# Side-chain changes in a nanobody against a DUF5615 domain-containing protein

Target, a DUF5615 domain-containing protein from Halobacteriales: MERLSLLVDEHVPRVFTGALRSTGFDVTTAQERYGQESVDSSILDDCAETGTVVLTNDRDFVRMANERDHAGVVMYTDRRFRLDDPTNAAGALVEMNRYYSKDGMANTVEWLDNWR

Starting nanobody, numbered sequentially like the target: QVQLQESGGGLVQAGESLRLSCAASGGTSSIYAMGWFRQAPGKEREFVASIDRRGRTNYAMDFVKGRFTISRDNSKNTLYLQMNSLKPEDTAVYYCAAQTDYLTTILPAVWSYWGQGTQVTVSS

In silico complex, binder last:
């Protein structure tokens, strides 16, 4: 299965983004790509054009995903990072990717906490 | 409470088509997504297809692609699954499901509302 392309927000621990990259995900941080000046709707629209899944804890992305087409949104909660080490949390995303292709993620809102 | 009732199951021969229906009632304005799952004898319930409030669809990757089509008639609050080129491996109880949270997961345990199921049997 081809690995998903991910845009992660700045609240994701660096150890988690490192674990994701180690398992083969294409990961870009919002800070690297947009800095601090982008609006969330522009980010979601840009990711839709590049087939990039947004990984975020910001619930505004759920509202926006209901209002517009997108390439996928994966929500996480702070509980995920407090309860799991970075490898276990990255493993949850790997398991999810076994069931979702890039096309299959289109217009999907998933919650990482539902995966092990 | 959302209530779901499937219909349209039955016995068909391999290669034939069948259309399942699922009528939704009770609190239907709160439904974000509807989906079809199936459970073959001795197997776990598995995702078949989903459709959300905006009409966006998702399909299980391997066994349904190109053969099954999910659709929804908003005026009738009815979900459909068109199943073409049926195979004996498609024999299962088919379940309609609904979700009121803003998500479209393939995980059965997350879906809030379920119908009682309709049997589809495909003979060779």
């Amino acid at each position: 299965m081809e690995r998903l392309s991910l845009l992660v927000d700045e609240h994701v621990p660096r150890v988690f983004t490192g674990a994701l990259r180690s398992t083969g995900f294409d990961v870009t941080t919002a800070q690297e790509r947009y800095g601090q000046e982008s609006v969330d709707s522009s980010i979601l629209d840009d990711c839709a054009e590049t087939g990039t899944v947004v990984l975020t804890n910001d619930r505004d992305f759920v509202r926006m995903a209901n209002e517009r087409d997108h390439a996928g949104v994966v929500m996480y909660t702070d509980r995920r990072f407090r309860l799991d080490d970075p490898t276990n949390a990255a493993g949850a995303l790997v398991e999810m990717n076994r069931y979702y292709s890039k096309d299959g993620m289109a217009n999907t809102v998933e919650w990482l906490d539902n995966w092990r | 409470q959302v209530q779901l009732q499937e219909s349209g199951g039955g016995l068909v021969q391999a290669g034939e088509s069948l259309r399942l229906s699922c009528a939704a009632s009770g609190g239907t304005s709160s439904i974000y997504a509807m989906g079809w799952f199936r459970q073959a004898p001795g197997k776990e319930r598995e995702f078949v297809a989903s459709i959300d409030r905006r009409g966006r669809t998702n399909y299980a990757m391997d066994f349904v692609k190109g053969r099954f089509t999910i659709s929804r008639d908003n005026s009738k609050n009815t979900l459909y699954l068109q199943m073409n080129s049926l195979k004996p491996e498609d024999t299962a109880v088919y379940y309609c499901a609904a979700q009121t949270d803003y998500l479209t997961t393939i995980l059965p345990a997350v879906w809030s509302y379920w119908g009682q199921g309709t049997q589809v049997t495909v003979s060779s």

All structures and binding outcomes here were predicted by computation, not measured.

Variant 1. Carrying tyrosine 32 to lysine, arginine 56 to serine and isoleucine 106 to leucine, the binder was predicted to bind far more weakly than the starting design, the first incumbent. No reliable pose emerged. Its Arg56 had formed a salt bridge with target Asp69 and hydrogen bonds to the backbone of target Ala65 and Arg68, a reach serine probably could not match.

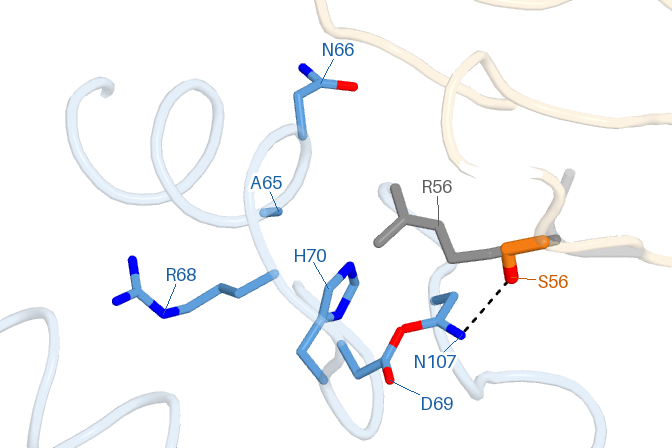
Arginine 56 to serine near target Ala65, Arg68 and Asp69, with the old side chain gray, the new one orange and target residues blue. Throughout, dashed lines are the polar contacts of just the one model drawn; the text goes by what most predictions agree on, which may be fewer bonds.

Variant 2. Swapping in tyrosine 32 to asparagine, leucine 103 to tyrosine and isoleucine 106 to proline left a far weaker predicted binder, with no dependable placement. Binder Ile106 had lain against target Tyr99, Tyr100 and Trp115, its backbone hydrogen-bonding to Tyr100. Proline lacks a backbone NH, one possible liability.

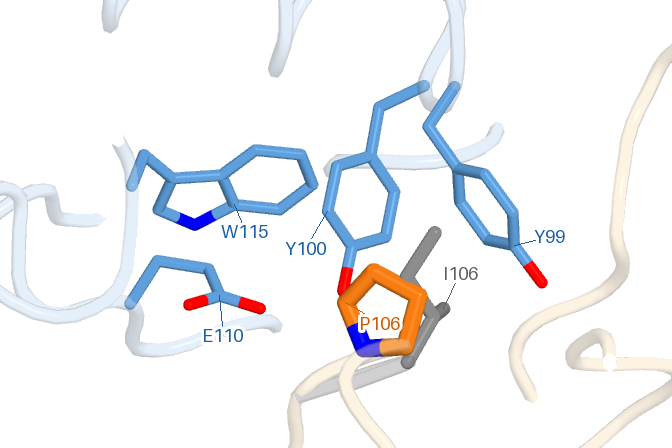
Isoleucine 106 to proline beside target Tyr99, Tyr100 and Trp115.

Variant 3. In the computational screen, tyrosine 32 to arginine, arginine 54 to tyrosine and valine 110 to lysine were predicted to weaken binding greatly. The pose was unresolved. The original residues had met target Asn66, Asp69 and Asn114, respectively, and neutral tyrosine could not replace the salt bridge to Asp69.

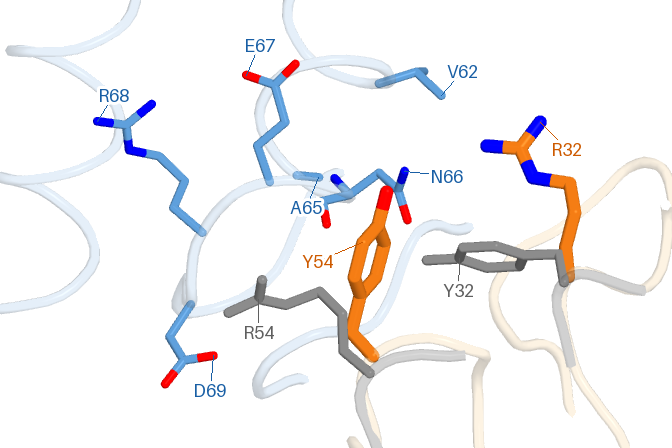
Arginine 54 to tyrosine and tyrosine 32 to arginine, overlaid on the earlier pose near target Asn66 and Asp69.

Variant 4. Against the incumbent, arginine 56 to leucine, isoleucine 106 to glutamate and valine 110 to tyrosine came out far weaker in prediction. Without a trustworthy pose, the causes could only be inferred: leucine offered no charge to target Asp69, while glutamate put charge where the target's aromatic rings had met a hydrophobic side chain.

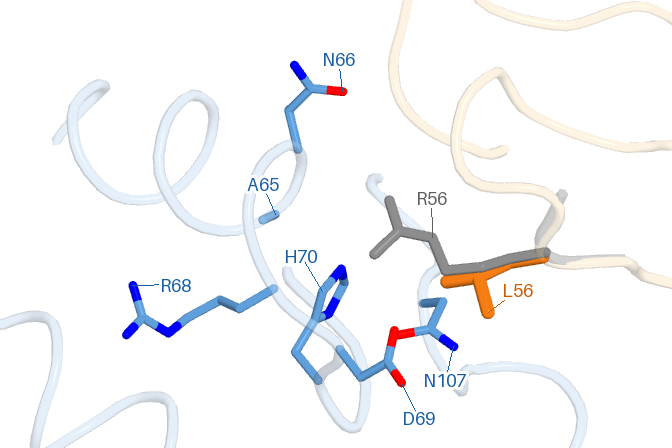
Arginine 56 to leucine, overlaid on the earlier pose near target Ala65, Arg68 and Asp69.

Variant 5. With tyrosine 32 to histidine and threonine 105 to arginine, the modelled binder held the target less firmly. Its position was again uncertain. Binder Tyr32 had rested on target Asn66, and binder Thr105 had hydrogen-bonded to target Glu110. Arginine complemented that glutamate's charge but may have been too long.

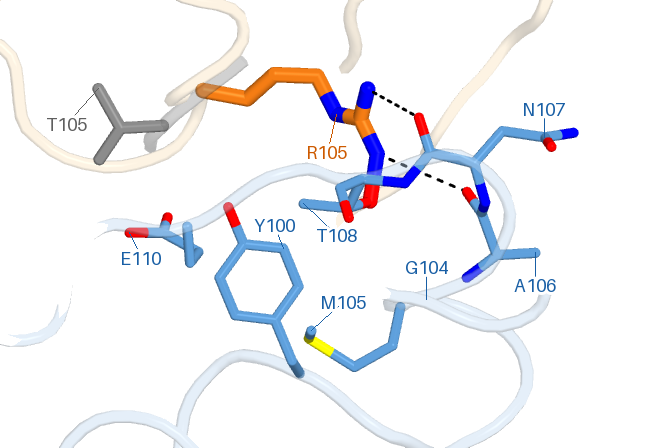
Threonine 105 to arginine near target Tyr100, Thr108 and Glu110.

Variant 6. The variant with aspartate 52 to asparagine and tyrosine 102 to asparagine was set against the incumbent, and its predicted binding was far inferior. No credible complex formed. Binder Asp52 had only grazed target Asn107, whereas binder Tyr102 had covered target Val62, making the lost ring a plausible cause.

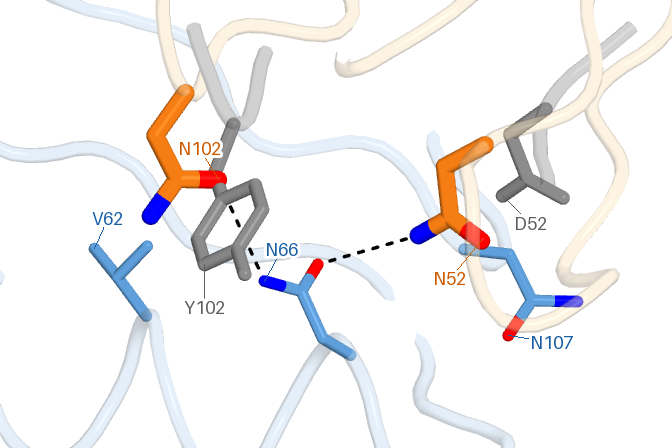
Tyrosine 102 and aspartate 52, each to asparagine, near target Val62, Asn66 and Asn107.

Variant 7. Carrying tyrosine 102 to isoleucine, threonine 104 to asparagine and leucine 107 to phenylalanine, the binder was probably far weaker than the incumbent. It could not be placed reliably. Its Thr104 had paired backbone to backbone with target Val109, an extended arrangement that threonine generally favors more than asparagine. Its Leu107 had nestled against target Asn114 and Trp115, where a ring may not have fitted.

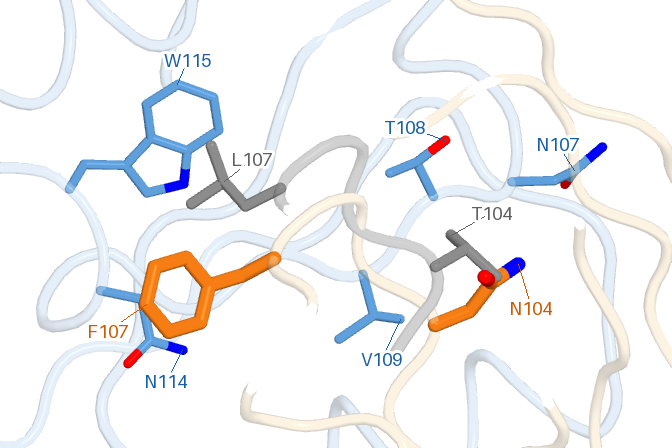
Threonine 104 to asparagine and leucine 107 to phenylalanine near target Val109, Asn114 and Trp115.

Variant 8. Swapping in alanine 33 to isoleucine, leucine 103 to aspartate and threonine 105 to serine gave a stronger predicted binder, which became the incumbent. In CDR3, Asp103 gave up leucine's contact with target Val109, stayed against target Trp111 and gained a hydrogen bond to target Asn114, perhaps outweighing repulsion from nearby target Glu110. Binder Ser105 preserved the bond to Glu110, and binder position 33 remained without steady contact. Elsewhere, binder Tyr32 and Tyr102 gained interactions with target Asn66, while binder Val110 lost its packing on Asn114.

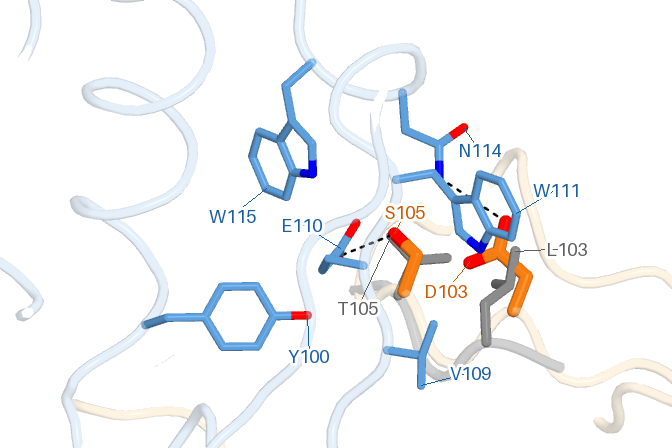
Leucine 103 to aspartate and threonine 105 to serine beside target Glu110, Trp111 and Asn114.

Variant 9. Asparagine 58 to valine, tyrosine 102 to phenylalanine and isoleucine 106 to proline were predicted to weaken binding. Binder Phe102 and Pro106 preserved the earlier packing, but proline lost the backbone hydrogen bond to target Tyr100, and valine lost asparagine's bond to the target Gly104 backbone. These polar losses offered a likely explanation.

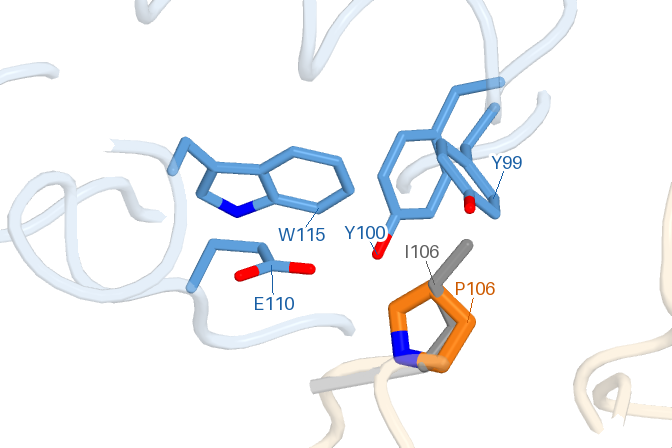
Isoleucine 106 to proline against target Tyr99, Tyr100 and Trp115.

Variant 10. Against the incumbent, asparagine 58 to lysine, glutamine 99 to asparagine and aspartate 101 to serine came out stronger in prediction and were carried forward. In CDR2, the longer Lys58 hydrogen-bonded to target Thr108 instead of Gly104, and Arg54 gained a bond to the target Glu67 backbone. Binder positions 99 and 101 had no steady target contact before or after, although indirect effects remained possible.

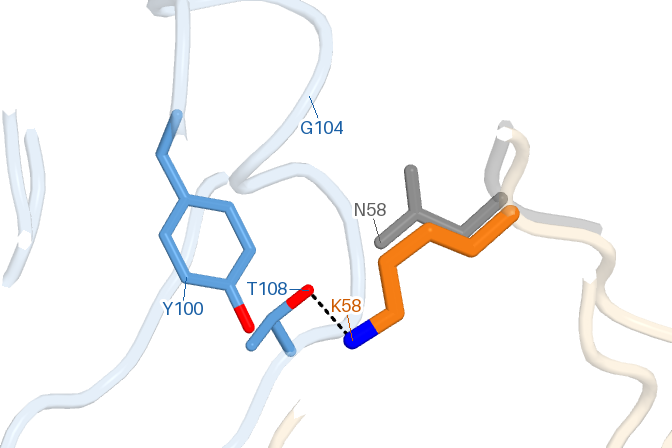
Asparagine 58 to lysine near target Gly104 and Thr108.

Variant 11. With isoleucine 106 to valine and alanine 109 to lysine, the modelled binder held the target more firmly and became the incumbent. Where alanine had made no lasting contact, binder Lys109 lay along target Asn114 and hydrogen-bonded to its backbone, a plausible source of the gain. Binder Val106 kept its contacts with target Tyr99 and Tyr100, but lost isoleucine's packing on target Trp115 and a backbone bond to target Glu110.

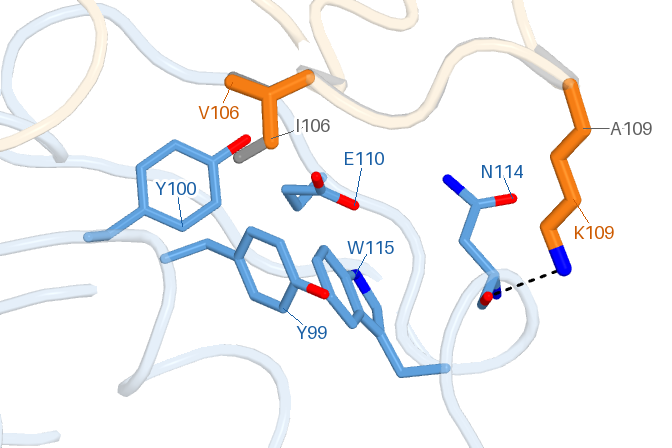
Isoleucine 106 to valine and alanine 109 to lysine near target Tyr99, Tyr100 and Asn114.

Variant 12. The variant with arginine 54 to isoleucine, tyrosine 102 to serine and lysine 109 to arginine was compared with the incumbent, and its predicted binding was inferior. Both binder positions 54 and 56 lost their salt bridges to target Asp69. Binder Ser102 merely brushed target Val62 and Asn66, and binder Arg109 bonded to target Asn114 without packing against it. Any of these losses could have contributed.

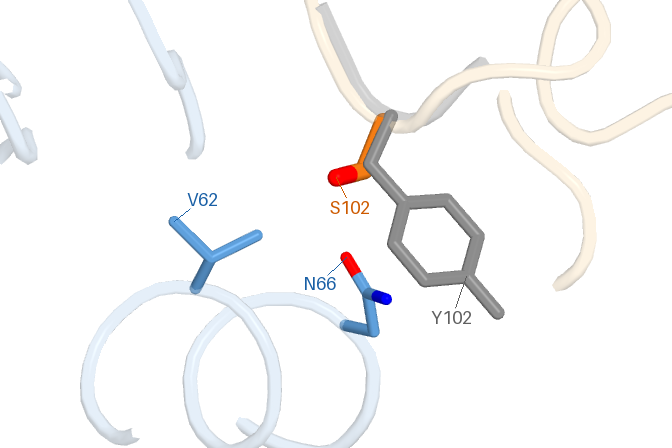
Tyrosine 102 to serine beside target Val62 and Asn66.

Variant 13. Carrying isoleucine 33 to leucine, asparagine 99 to glutamine and valine 106 to isoleucine, the binder probably bound about as well as the incumbent, which was retained. Its positions 33 and 99 still lacked steady target contact. Its Ile106 recovered the contacts with target Trp115 and Glu110 without evident benefit, suggesting that either branched side chain sufficed.

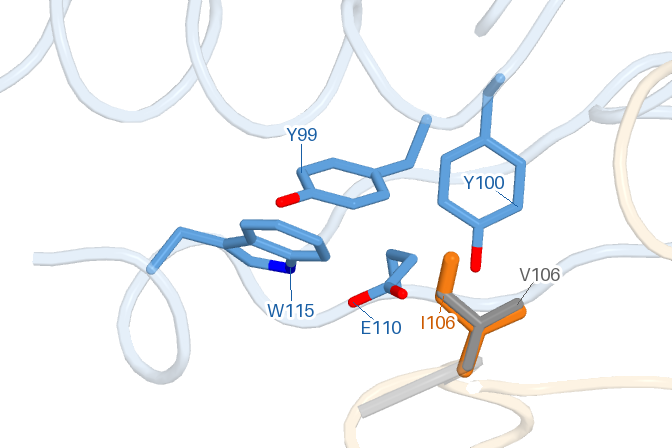
Valine 106 to isoleucine near target Tyr100, Glu110 and Trp115.

Variant 14. Swapping in tyrosine 102 to glutamine, aspartate 103 to methionine and lysine 109 to methionine produced a weaker predicted binder. Its Gln102 still met target Val62 and Asn66, but neither methionine preserved the hydrogen bonding to target Asn114, which may have cost more than removing the charge near target Glu110 gained. Framework Met61 also lost contact with target Tyr99 and Tyr100.

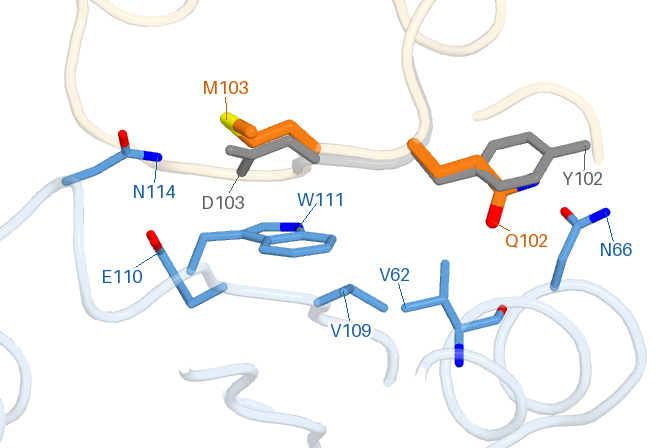
Tyrosine 102 to glutamine and aspartate 103 to methionine near target Val62, Asn66, Trp111 and Asn114.

Variant 15. Isoleucine 33 to leucine, aspartate 103 to leucine and lysine 109 to arginine were predicted to weaken binding. Binder Leu103 still touched target Trp111 but could not hydrogen-bond to target Asn114, and binder Arg109 again lacked lysine's packing there. New bonds from binder Lys58 to the target backbone, also seen in variant 14, apparently did not compensate.

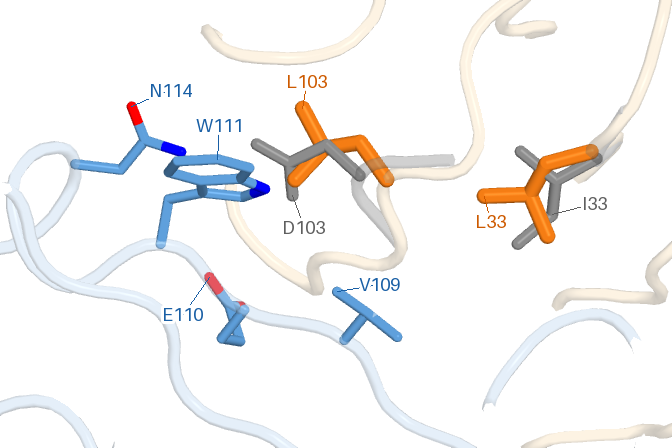
Aspartate 103 to leucine and isoleucine 33 to leucine, with target Glu110, Trp111 and Asn114.

Variant 16. Against the incumbent, arginine 56 to threonine, tyrosine 102 to asparagine and valine 110 to threonine came out far weaker in prediction. Binder Thr56 still touched target Asn107 but lost the salt bridge and backbone bonds, probably a major cost. Binder Asn102 no longer reached target Val62, while binder position 110 remained marginal.

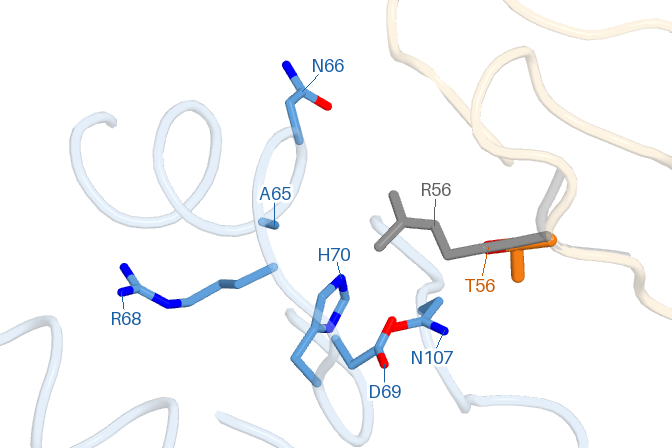
Arginine 56 to threonine near target Ala65, Arg68, Asp69 and Asn107.

The best design was variant 11, which accumulated the changes of variants 8, 10 and 11. It was predicted to bind far better than the starting nanobody, with moderate confidence in its interface.

Final sequence: QVQLQESGGGLVQAGESLRLSCAASGGTSSIYIMGWFRQAPGKEREFVASIDRRGRTKYAMDFVKGRFTISRDNSKNTLYLQMNSLKPEDTAVYYCAANTSYDTSVLPKVWSYWGQGTQVTVSS

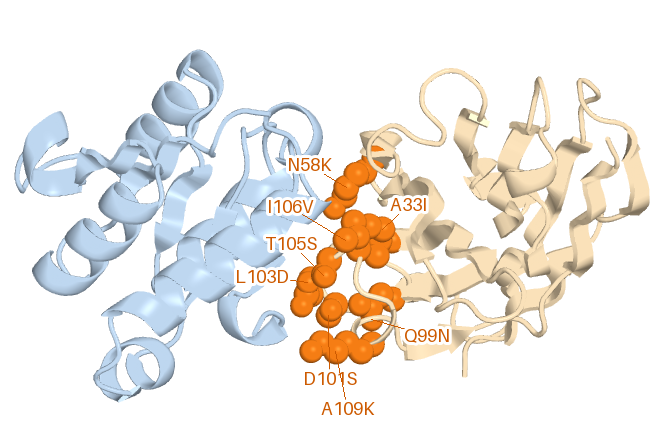
The final complex, with the target pale blue, the binder pale orange and side chains that differ from the start as orange spheres.

Because changes always came in groups, individual preferences remained inferences. The predictions favored binder Arg54 and Arg56 at target Asp69, with Tyr32 and Tyr102 over target Asn66 and Val62. They favored binder Lys58 reaching target Thr108, and Met61 against the target's Tyr99 and Tyr100. In CDR3, the preferred arrangement had Thr104 paired with the target Val109 backbone, a small hydroxyl side chain at 105 for target Glu110, and valine or isoleucine at 106 against the target tyrosines. Binder Asp103 and Lys109 supplied hydrogen bonds to target Asn114, with Leu107 packed alongside.

The predictions argued against replacing the two arginines or the two binder tyrosines, placing proline or a charge at binder position 106, or trading the hydrogen bonds to target Asn114 for hydrophobic side chains.